Editing a minibinder against a Streptomyces HEAT repeat protein

The chemical problem at this site was how to cover an uneven, largely nonpolar helical surface, where aromatic rings stood beside very small residues and charged groups lay around the rim. The target was a HEAT repeat domain-containing protein from Streptomyces mirabilis, possibly one domain of it, and the binder was a 72-residue miniprotein. Every structure and binding verdict here was computed, not measured.

Target sequence: MAGGRCVNSAGVKGSCQPYADSRVRVWAVFGLRYGVDAGRRDALATVLACTRDEAAEVRRGACAALVSAPADSEVSDALAACLTDETEDVRVTAAVQLALRDDPRGDEILAALEAGDDEGPYFGQLYDVGRHRRKTDTAAPR

Starting binder: SSYNYDAFQELFNKLIKKHDATVEQILQLGAAIVQILEEHPDSDVEKQIELLKEKFEEIVKSDDDEEEEEEE

Predicted structure:
Amino acid sequence: MAGGRCVNSAGVKGSCQPYADSRVRVWAVFGLRYGVDAGRRDALATVLACTRDEAAEVRRGACAALVSAPADSEVSDALAACLTDETEDVRVTAAVQLALRDDPRGDEILAALEAGDDEGPYFGQLYDVGRHRRKTDTAAPR
Amino acid sequence: SSYNYDAFQELFNKLIKKHDATVEQILQLGAAIVQILEEHPDSDVEKQIELLKEKFEEIVKSDDDEEEEEEE
Repeated sequence: MAGGRCVNSAGVKGSCQPYADSRVRVWAVFGLRYGVDAGRRDALATVLACTRDEAAEVRRGACAALVSAPADSEVSDALAACLTDETEDVRVTAAVQLALRDDPRGDEILAALEAGDDEGPYFGQLYDVGRHRRKTDTAAPR
Repeated sequence: SSYNYDAFQELFNKLIKKHDATVEQILQLGAAIVQILEEHPDSDVEKQIELLKEKFEEIVKSDDDEEEEEEE
């Protein structure tokens, strides 16, 4: 429903509600990772919803916050949906998280990054994926 | 530097873990961080941290009995 602007503020002064400001949601997602790490279902559900947030920084943070989420298809599917995100940081974060879960759906994105620029901004994440794969893959590509 | 996101992130995580903060408390804490950064953008990072601890105590106090002792 197209609504008028909210006249009340809560949380962040001057906003319509505590969650209207995407910066608040970014910090929240960062903190909710603790709950996901602890196996709390309410934290996981909130983070999964944030993978569909209107703000790209929230979506990226949500993908990153799923690093220790359970091995459920619900998690992998949410990450896979982010592979076509309009924002590169979101696509790359999702691809990295899928690779760390041994899900190949983001591998084309990662391969393109590796073929392009060795000094790119995603070097650390690509390094982590490579390290993970060396630990878990006994039939590594030549 | 007037503030350091890494120091905020570390404190944020410690506070959440120490109190096993609820989803609602985490959201309130996030709102507090944004408010501090807007109102004190170039303050000493130690001042910003002090303000965050103060806000967090307010947030968790609404759920806690006053008898639980604060960290020494």

In the starting model, the binder's first helix lay across target Trp27, Phe30, Gly31 and Tyr34, and the following loop met target Arg40. Its second helix ran from target Leu32 past Ala28 to Val24 and Arg23. Below, edited residues always belong to the binder, and the partners they touched belong to the target.

Round 1. Ile16Leu + Asp20Tyr + Leu27Val + Gly30Leu altered both helices and the loop. Ile16 had rested on target Gly31 and Tyr34, Asp20 had paired with Arg40, Leu27 had covered Tyr19 and Ala28, and Gly30 had grazed Val24 and Trp27. What these edits did to predicted binding was weaken it greatly. The binder could no longer be placed reliably, so there were no new contacts to interpret, and the edits were dropped.

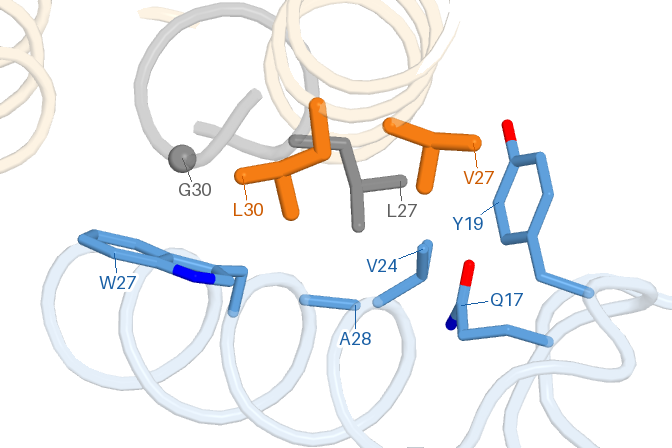
Leu27Val and Gly30Leu near target Tyr19, Val24, Trp27 and Ala28, with old side chains gray, new ones orange and target residues blue. Throughout, dashed lines are the polar contacts of just the one model drawn; the text goes by what most predictions agree on, which may be fewer bonds.

Round 2. Ala21Leu + Ile26Leu + Leu27Asn + Leu37His changed the loop and second helix. The Ala21 backbone had hydrogen-bonded to target Arg40, Ile26 had touched Ala28, Gly31 and Leu32, and Leu27 had met Tyr19 and Ala28; Leu37 had no regular partner. Benchmarked against the starting design, the variant ranked lower for predicted binding. The hydrogen bond survived and His37 brushed target Arg23, but Leu26 and Asn27 both missed Ala28. Poorer nonpolar coverage may have contributed.

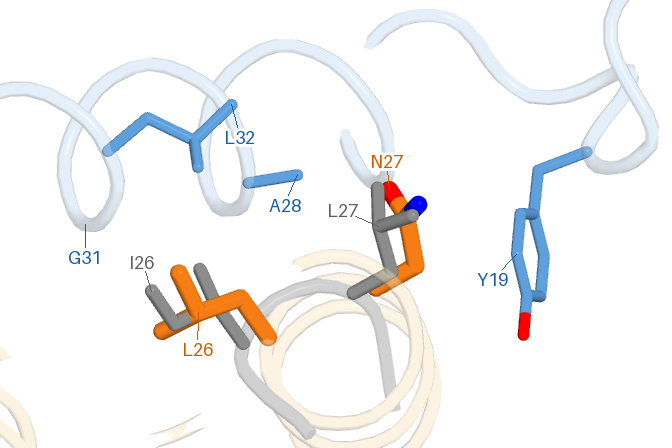
Leu27Asn and Ile26Leu with target Tyr19, Ala28, Gly31 and Leu32.

Round 3. Gln35Glu put a charge at a second-helix position with no lasting target contact. Built from the starting design, the variant was predicted to be neither the stronger nor the weaker binder. The glutamate found no partner either, which probably explained the tie. Like every tied variant, it was set aside.

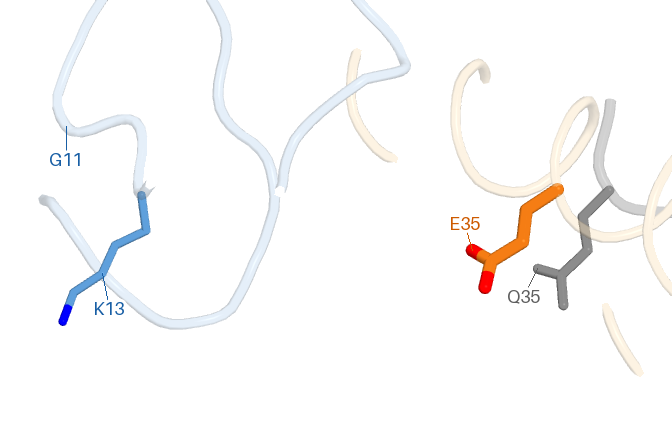
Gln35Glu with target Gly11 and Lys13.

Round 4. Phe8Met + Ala21Asp + Gly30Phe + Val34Gly came next. Phe8 had leaned on target Trp27, the Ala21 backbone had bonded to Arg40, Gly30 had skimmed Val24 and Trp27, and Val34 had covered Arg23 and Val24. The computed verdict was probably a much worse binder. No dependable arrangement of the complex emerged. A ring replacing the glycine could have crowded the surface, although the other edits may have cost packing too.

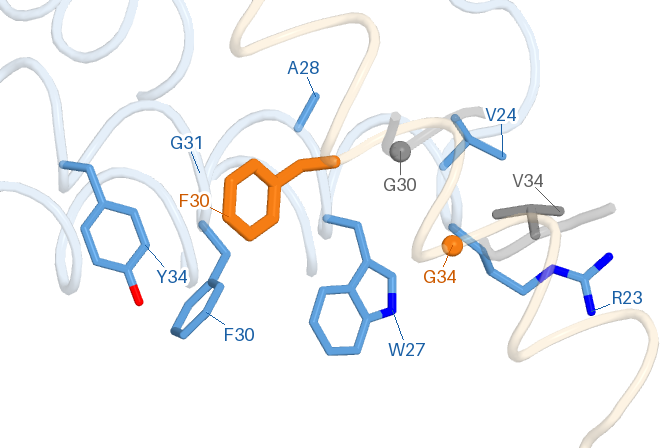
Gly30Phe and Val34Gly near target Arg23, Val24, Trp27 and Ala28.

Round 5. Phe12Trp + Ile16Leu + Val34Leu + Gln35Ile involved both helices. Phe12 had sat against target Trp27, Phe30 and Gly31, Ile16 against Gly31 and Tyr34, and Val34 against Arg23 and Val24, while Gln35 was free. The set seemed to diminish predicted affinity. Trp12 exchanged target Trp27 for Tyr34, Leu16 lost Gly31, Leu34 kept its partners and Ile35 had none. Neighbouring first-helix contacts also shifted, suggesting that the new shapes had changed how that helix sat.

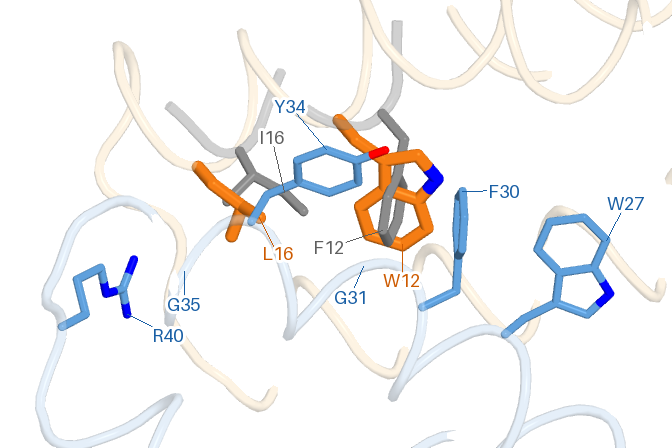
Phe12Trp and Ile16Leu with target Trp27, Phe30, Gly31 and Tyr34, the old binder superposed on the new pose.

Round 6. Val23Asn + Ala31Val + Glu38Tyr ran along the second helix. Val23 had touched target Leu32 and Asp42, Ala31 had touched Val24, and Glu38 had formed a salt bridge with Arg23 close to the like-charged Asp21. The effect on predicted binding was neutral. Asn23 met target Leu32 and Ala43, while Val31 and Tyr38 only brushed Val24 and Arg23, respectively. Relief of charge repulsion may have offset the lost salt bridge.

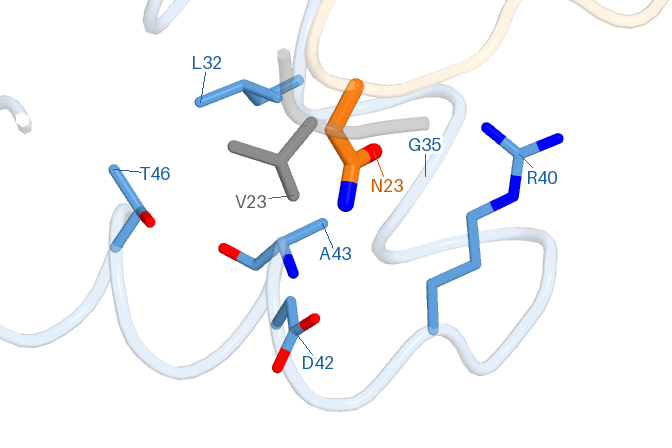
Val23Asn among target Leu32, Asp42, Ala43 and Thr46.

Round 7. Leu27Phe enlarged a second-helix residue that had lain on target Tyr19 and Ala28. What it did to predicted binding was strengthen it greatly, making this the best design so far. The ring kept those partners and reached target Gln17, Arg25, Leu32 and Thr46, although binder Ala21 lost its hydrogen bond to Arg40. Phenylalanine presumably fitted this recess better than leucine had, though the wider reach was not necessarily the cause.

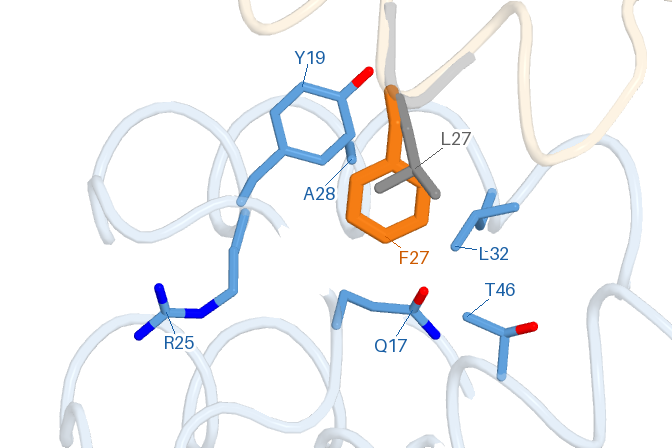
Leu27Phe with target Gln17, Tyr19, Arg25, Ala28, Leu32 and Thr46.

Round 8. Asn13Lys + Thr22Glu + Val23Ala + Ile33Val was made on the Phe27 design. Asn13 had touched target Phe30, Val23 had met Leu32, Asp42 and Thr46, and Ile33 had pressed on Trp27; loop residue Thr22 was unengaged. Compared with the best design so far, the variant ranked far lower for predicted binding. The binder docked differently, with Ala23 on target Tyr34, Val33 on Ala28, and Lys13 and Glu22 unpartnered. Shrinking the nonpolar side chains may have unseated the second helix.

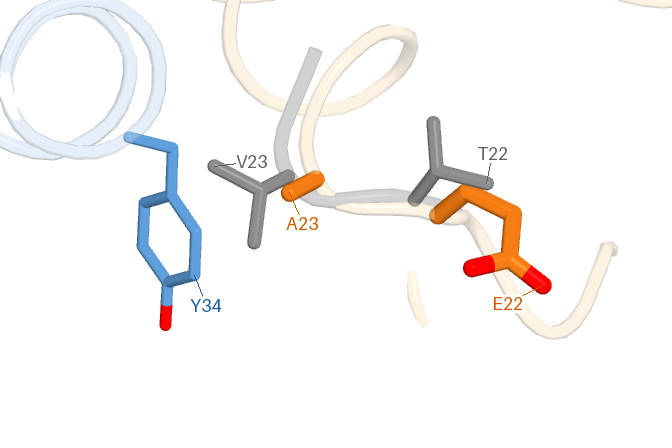
Val23Ala and Thr22Glu with target Tyr34, the old binder superposed on the new pose.

Round 9. Phe8Val + Glu24Phe + Gly30Val + Leu37Trp mostly surrounded target Trp27. Phe8 had rested on that ring, Leu37 had grazed it, and Gly30 had grazed both it and Val24; Glu24 had no partner. Built from the best design so far, the variant was modelled as much the weaker binder. Val8 and Trp37 kept similar contacts, Phe24 stayed free, and Val30 met target Val24, Trp27 and Ala28. However, binder Gln9 and Phe12 left target Trp27 for Tyr34. The branched valine at position 30 may have acted as a wedge, though trimming Phe8 could also have mattered.

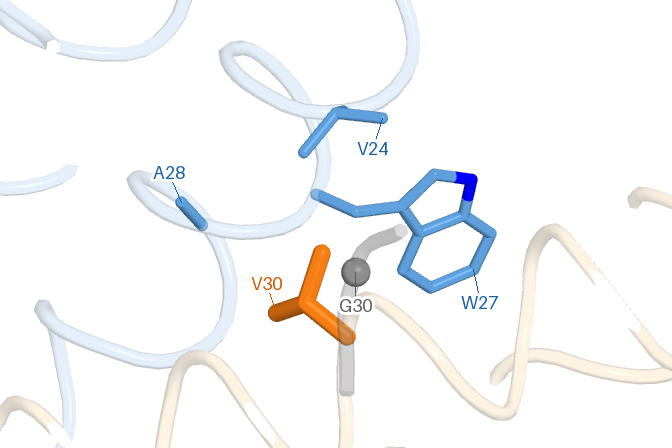
Gly30Val with target Val24, Trp27 and Ala28.

Round 10. Lys17Arg replaced a first-helix side chain lying against target Tyr34. It seemed to leave predicted affinity intact. Arginine touched the same ring, probably because either long, positive side chain could serve there. Binder Phe27 lost target Leu32 at no evident cost.

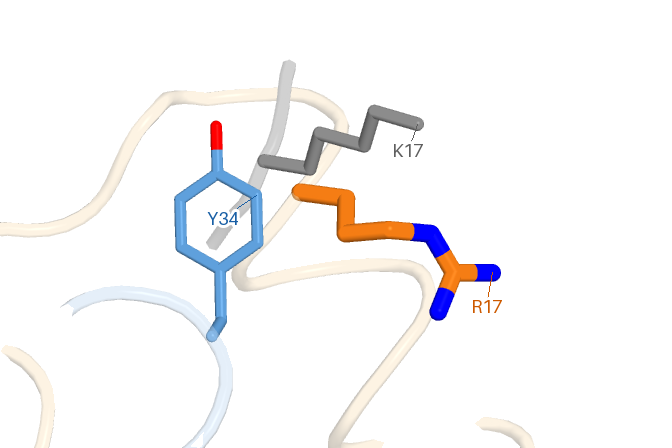
Lys17Arg beside target Tyr34.

Round 11. Gln9Tyr put a ring on the first helix where glutamine had touched target Trp27 and Phe30. Its effect on computed binding was neutral. Tyrosine kept only Phe30, and binder Asn13 moved from that residue to target Tyr34, which binder Ile16 and Lys17 released. The contacts did not explain why these losses were tolerated.

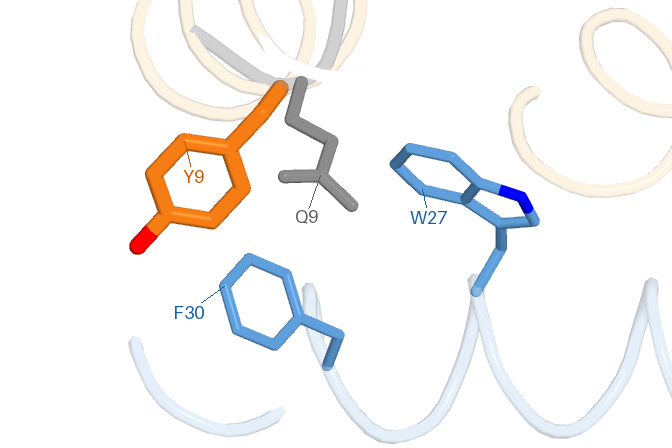
Gln9Tyr with target Trp27 and Phe30, the old binder superposed on the new pose.

Round 12. Asn13His + Asp20Glu + Glu24Lys exchanged polar residues. Asn13 had touched target Phe30, Asp20 now had a hydrogen bond to Tyr34 besides its Arg40 salt bridge, and Glu24 was free. What the edits did to predicted binding was leave it about as it was. His13 and Lys24 had no steady partners, and Glu20 scarcely reached target Arg40. Binder Ala21 regained its backbone bond to that arginine, perhaps compensating.

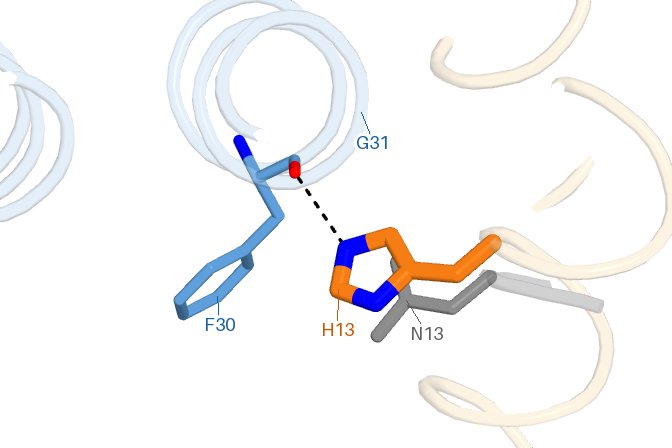
Asn13His near target Phe30 and Gly31.

Round 13. Gly30Ala + Gln35Glu + Ser43Glu changed the glycine that skimmed target Val24 and Trp27, along with helix and loop positions outside the interface. Benchmarked against the best design so far, it ranked higher for predicted binding, and all three edits were carried forward. Ala30 settled against target Val24, Trp27 and Ala28, while neither glutamate made lasting contact. A methyl group plausibly filled a space too tight for valine, leucine or phenylalanine. Gln35Glu alone had been neutral, but the alanine was never separated from Ser43Glu.

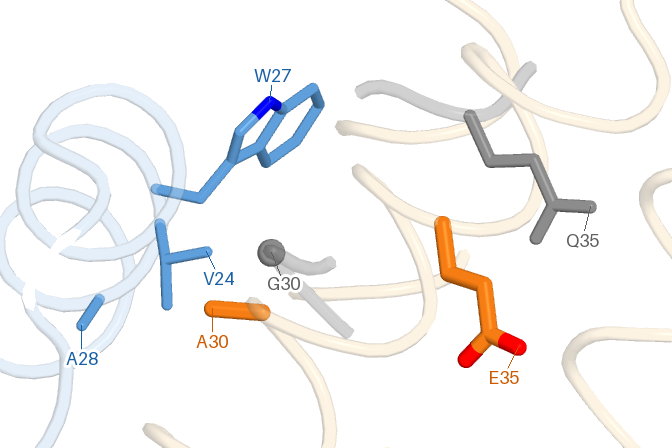
Gly30Ala and Gln35Glu with target Val24, Trp27 and Ala28.

Round 14. Phe12Ile + Asn13Met + Phe27Tyr followed. Phe12 had covered target Trp27, Phe30 and Gly31, Asn13 had touched Phe30, and Phe27 had met Tyr19, Ala28, Leu32 and Thr46. Built from the round 13 design, the variant was expected to bind about equally well. Ile12 lost only target Gly31, while Met13 and Tyr27 kept their predecessors' partners. Apparently position 12 did not require a ring, and position 27 had room for a hydroxyl.

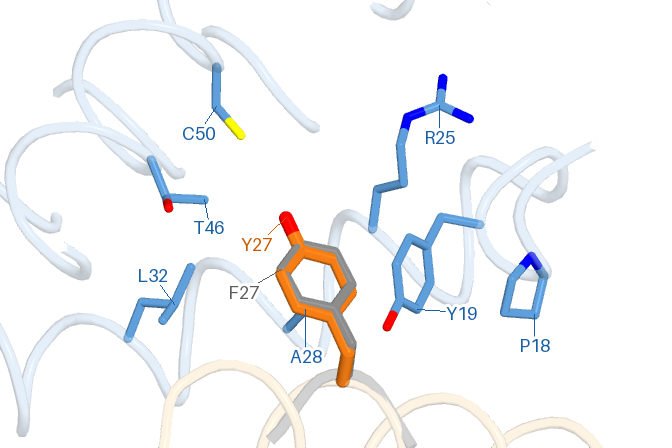
Phe27Tyr with target Tyr19, Ala28, Leu32 and Thr46.

Round 15. Ile16Val removed one carbon from the first-helix residue spanning target Gly31 and Tyr34. The prediction marked it as probably a worse binder. Valine held Tyr34 but fell short of Gly31. Glycine leaves a hollow on a helix, and isoleucine likely had the length and shape to enter it; leucine had also missed it in round 5.

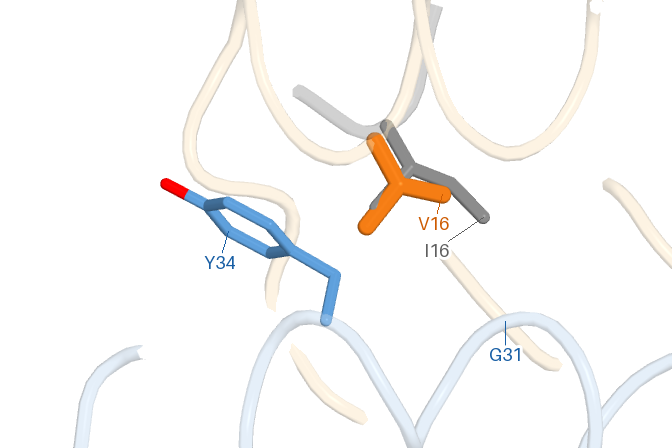
Ile16Val with target Gly31 and Tyr34.

Round 16. Tyr5Glu + Asn13Phe + Thr22Ser + Glu38Asp altered the rim. Tyr5 had touched target Trp27, Asn13 had touched Phe30, Thr22 had brushed Arg40, and Glu38 had paired with Arg23. The set seemed to leave modelled affinity intact. Glu5 stayed on target Trp27, Phe13 added Tyr34, and Ser22 came free. Asp38 kept the salt bridge but lay near target Asp21, so small gains and losses may have cancelled.

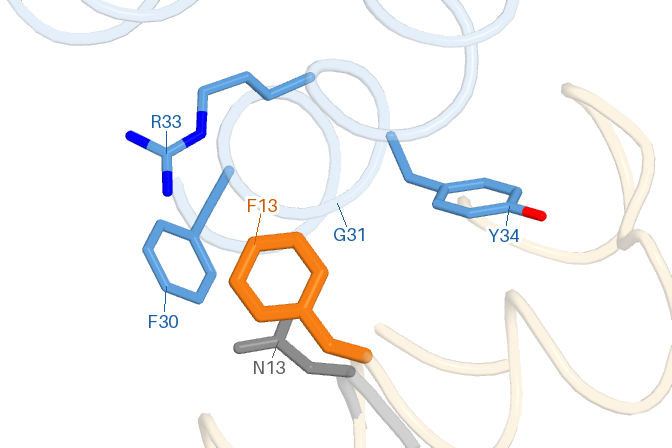
Asn13Phe with target Phe30, Gly31, Arg33 and Tyr34.

Round 17. Phe27Ile removed the ring lying among target Tyr19, Ala28, Leu32 and Thr46. The effect on predicted binding was neutral, and phenylalanine stayed. Isoleucine touched only Tyr19, while binder Ile26 lost target Ala28 and binder Ala30 lost target Val24. The contacts did not account for the tie, which suggested that the ring was dispensable, at least with the round 13 edits present.

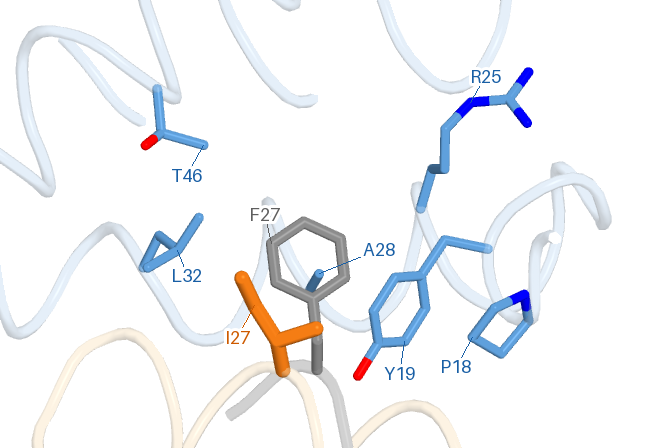
Phe27Ile with target Tyr19, Arg25, Ala28, Leu32 and Thr46.

Round 18. Phe12Gln + Asn13Lys + Lys17Arg + Ile26Val involved both helices. Phe12 had covered target Trp27, Phe30 and Gly31, Asn13 had touched Phe30, and Ile26 had met Ala28, Gly31 and Leu32; Lys17 by now lacked a steady partner. What the edits did to predicted binding was strengthen it, and all were kept. Gln12 lay against target Trp27 and hydrogen-bonded to its backbone, Lys13 rested on Tyr34, Arg17 grazed that ring, and Val26 retained its partners. The new hydrogen bond may have helped, but no variant isolated it.

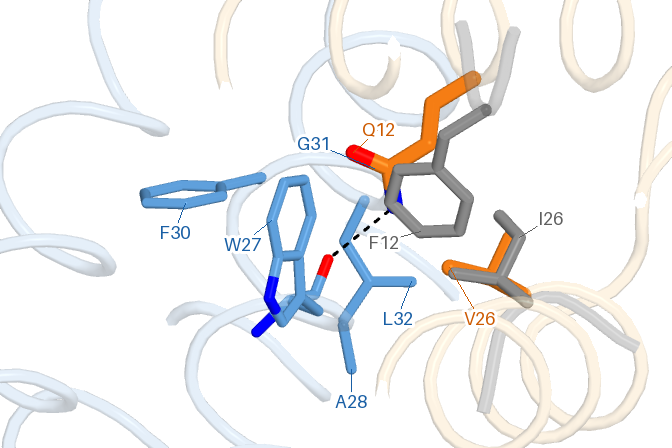
Phe12Gln and Ile26Val with target Trp27, Ala28, Phe30, Gly31 and Leu32.

The best design overall was that of round 18, predicted to bind far better than the start. It carried Phe12Gln + Asn13Lys + Lys17Arg + Ile26Val + Leu27Phe + Gly30Ala + Gln35Glu + Ser43Glu.

Final binder: SSYNYDAFQELQKKLIRKHDATVEQVFQLAAAIVEILEEHPDEDVEKQIELLKEKFEEIVKSDDDEEEEEEE

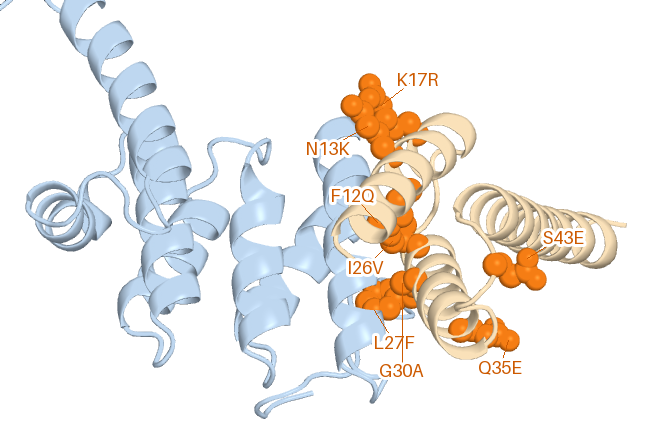
The final complex, with the target pale blue, the binder pale orange and side chains that differ from the start as orange spheres.

The predictions favored a largely nonpolar face fitted to the target's contours. Binder Tyr5, Phe8, Gln9, Ile33 and Leu37 surrounded target Trp27, while valines at binder positions 23, 26 and 34 covered the surface from target Leu32 to Val24. Single edits gave the firmest preferences: isoleucine over valine at binder position 16, reaching target Gly31, and phenylalanine over leucine at 27, beside target Tyr19, although tyrosine and isoleucine later did about as well there. Combined edits pointed to alanine at binder position 30 and a hydrogen-bonding glutamine at 12. Binder Asp20 and Glu38 paired with target Arg40 and Arg23, but each appeared replaceable. The things to avoid were shortening Ile16 and, less certainly because other edits accompanied them, anything larger than alanine at 30, tryptophan at 12, leucine at 16, asparagine at 27, and trimming positions 23 and 33 together.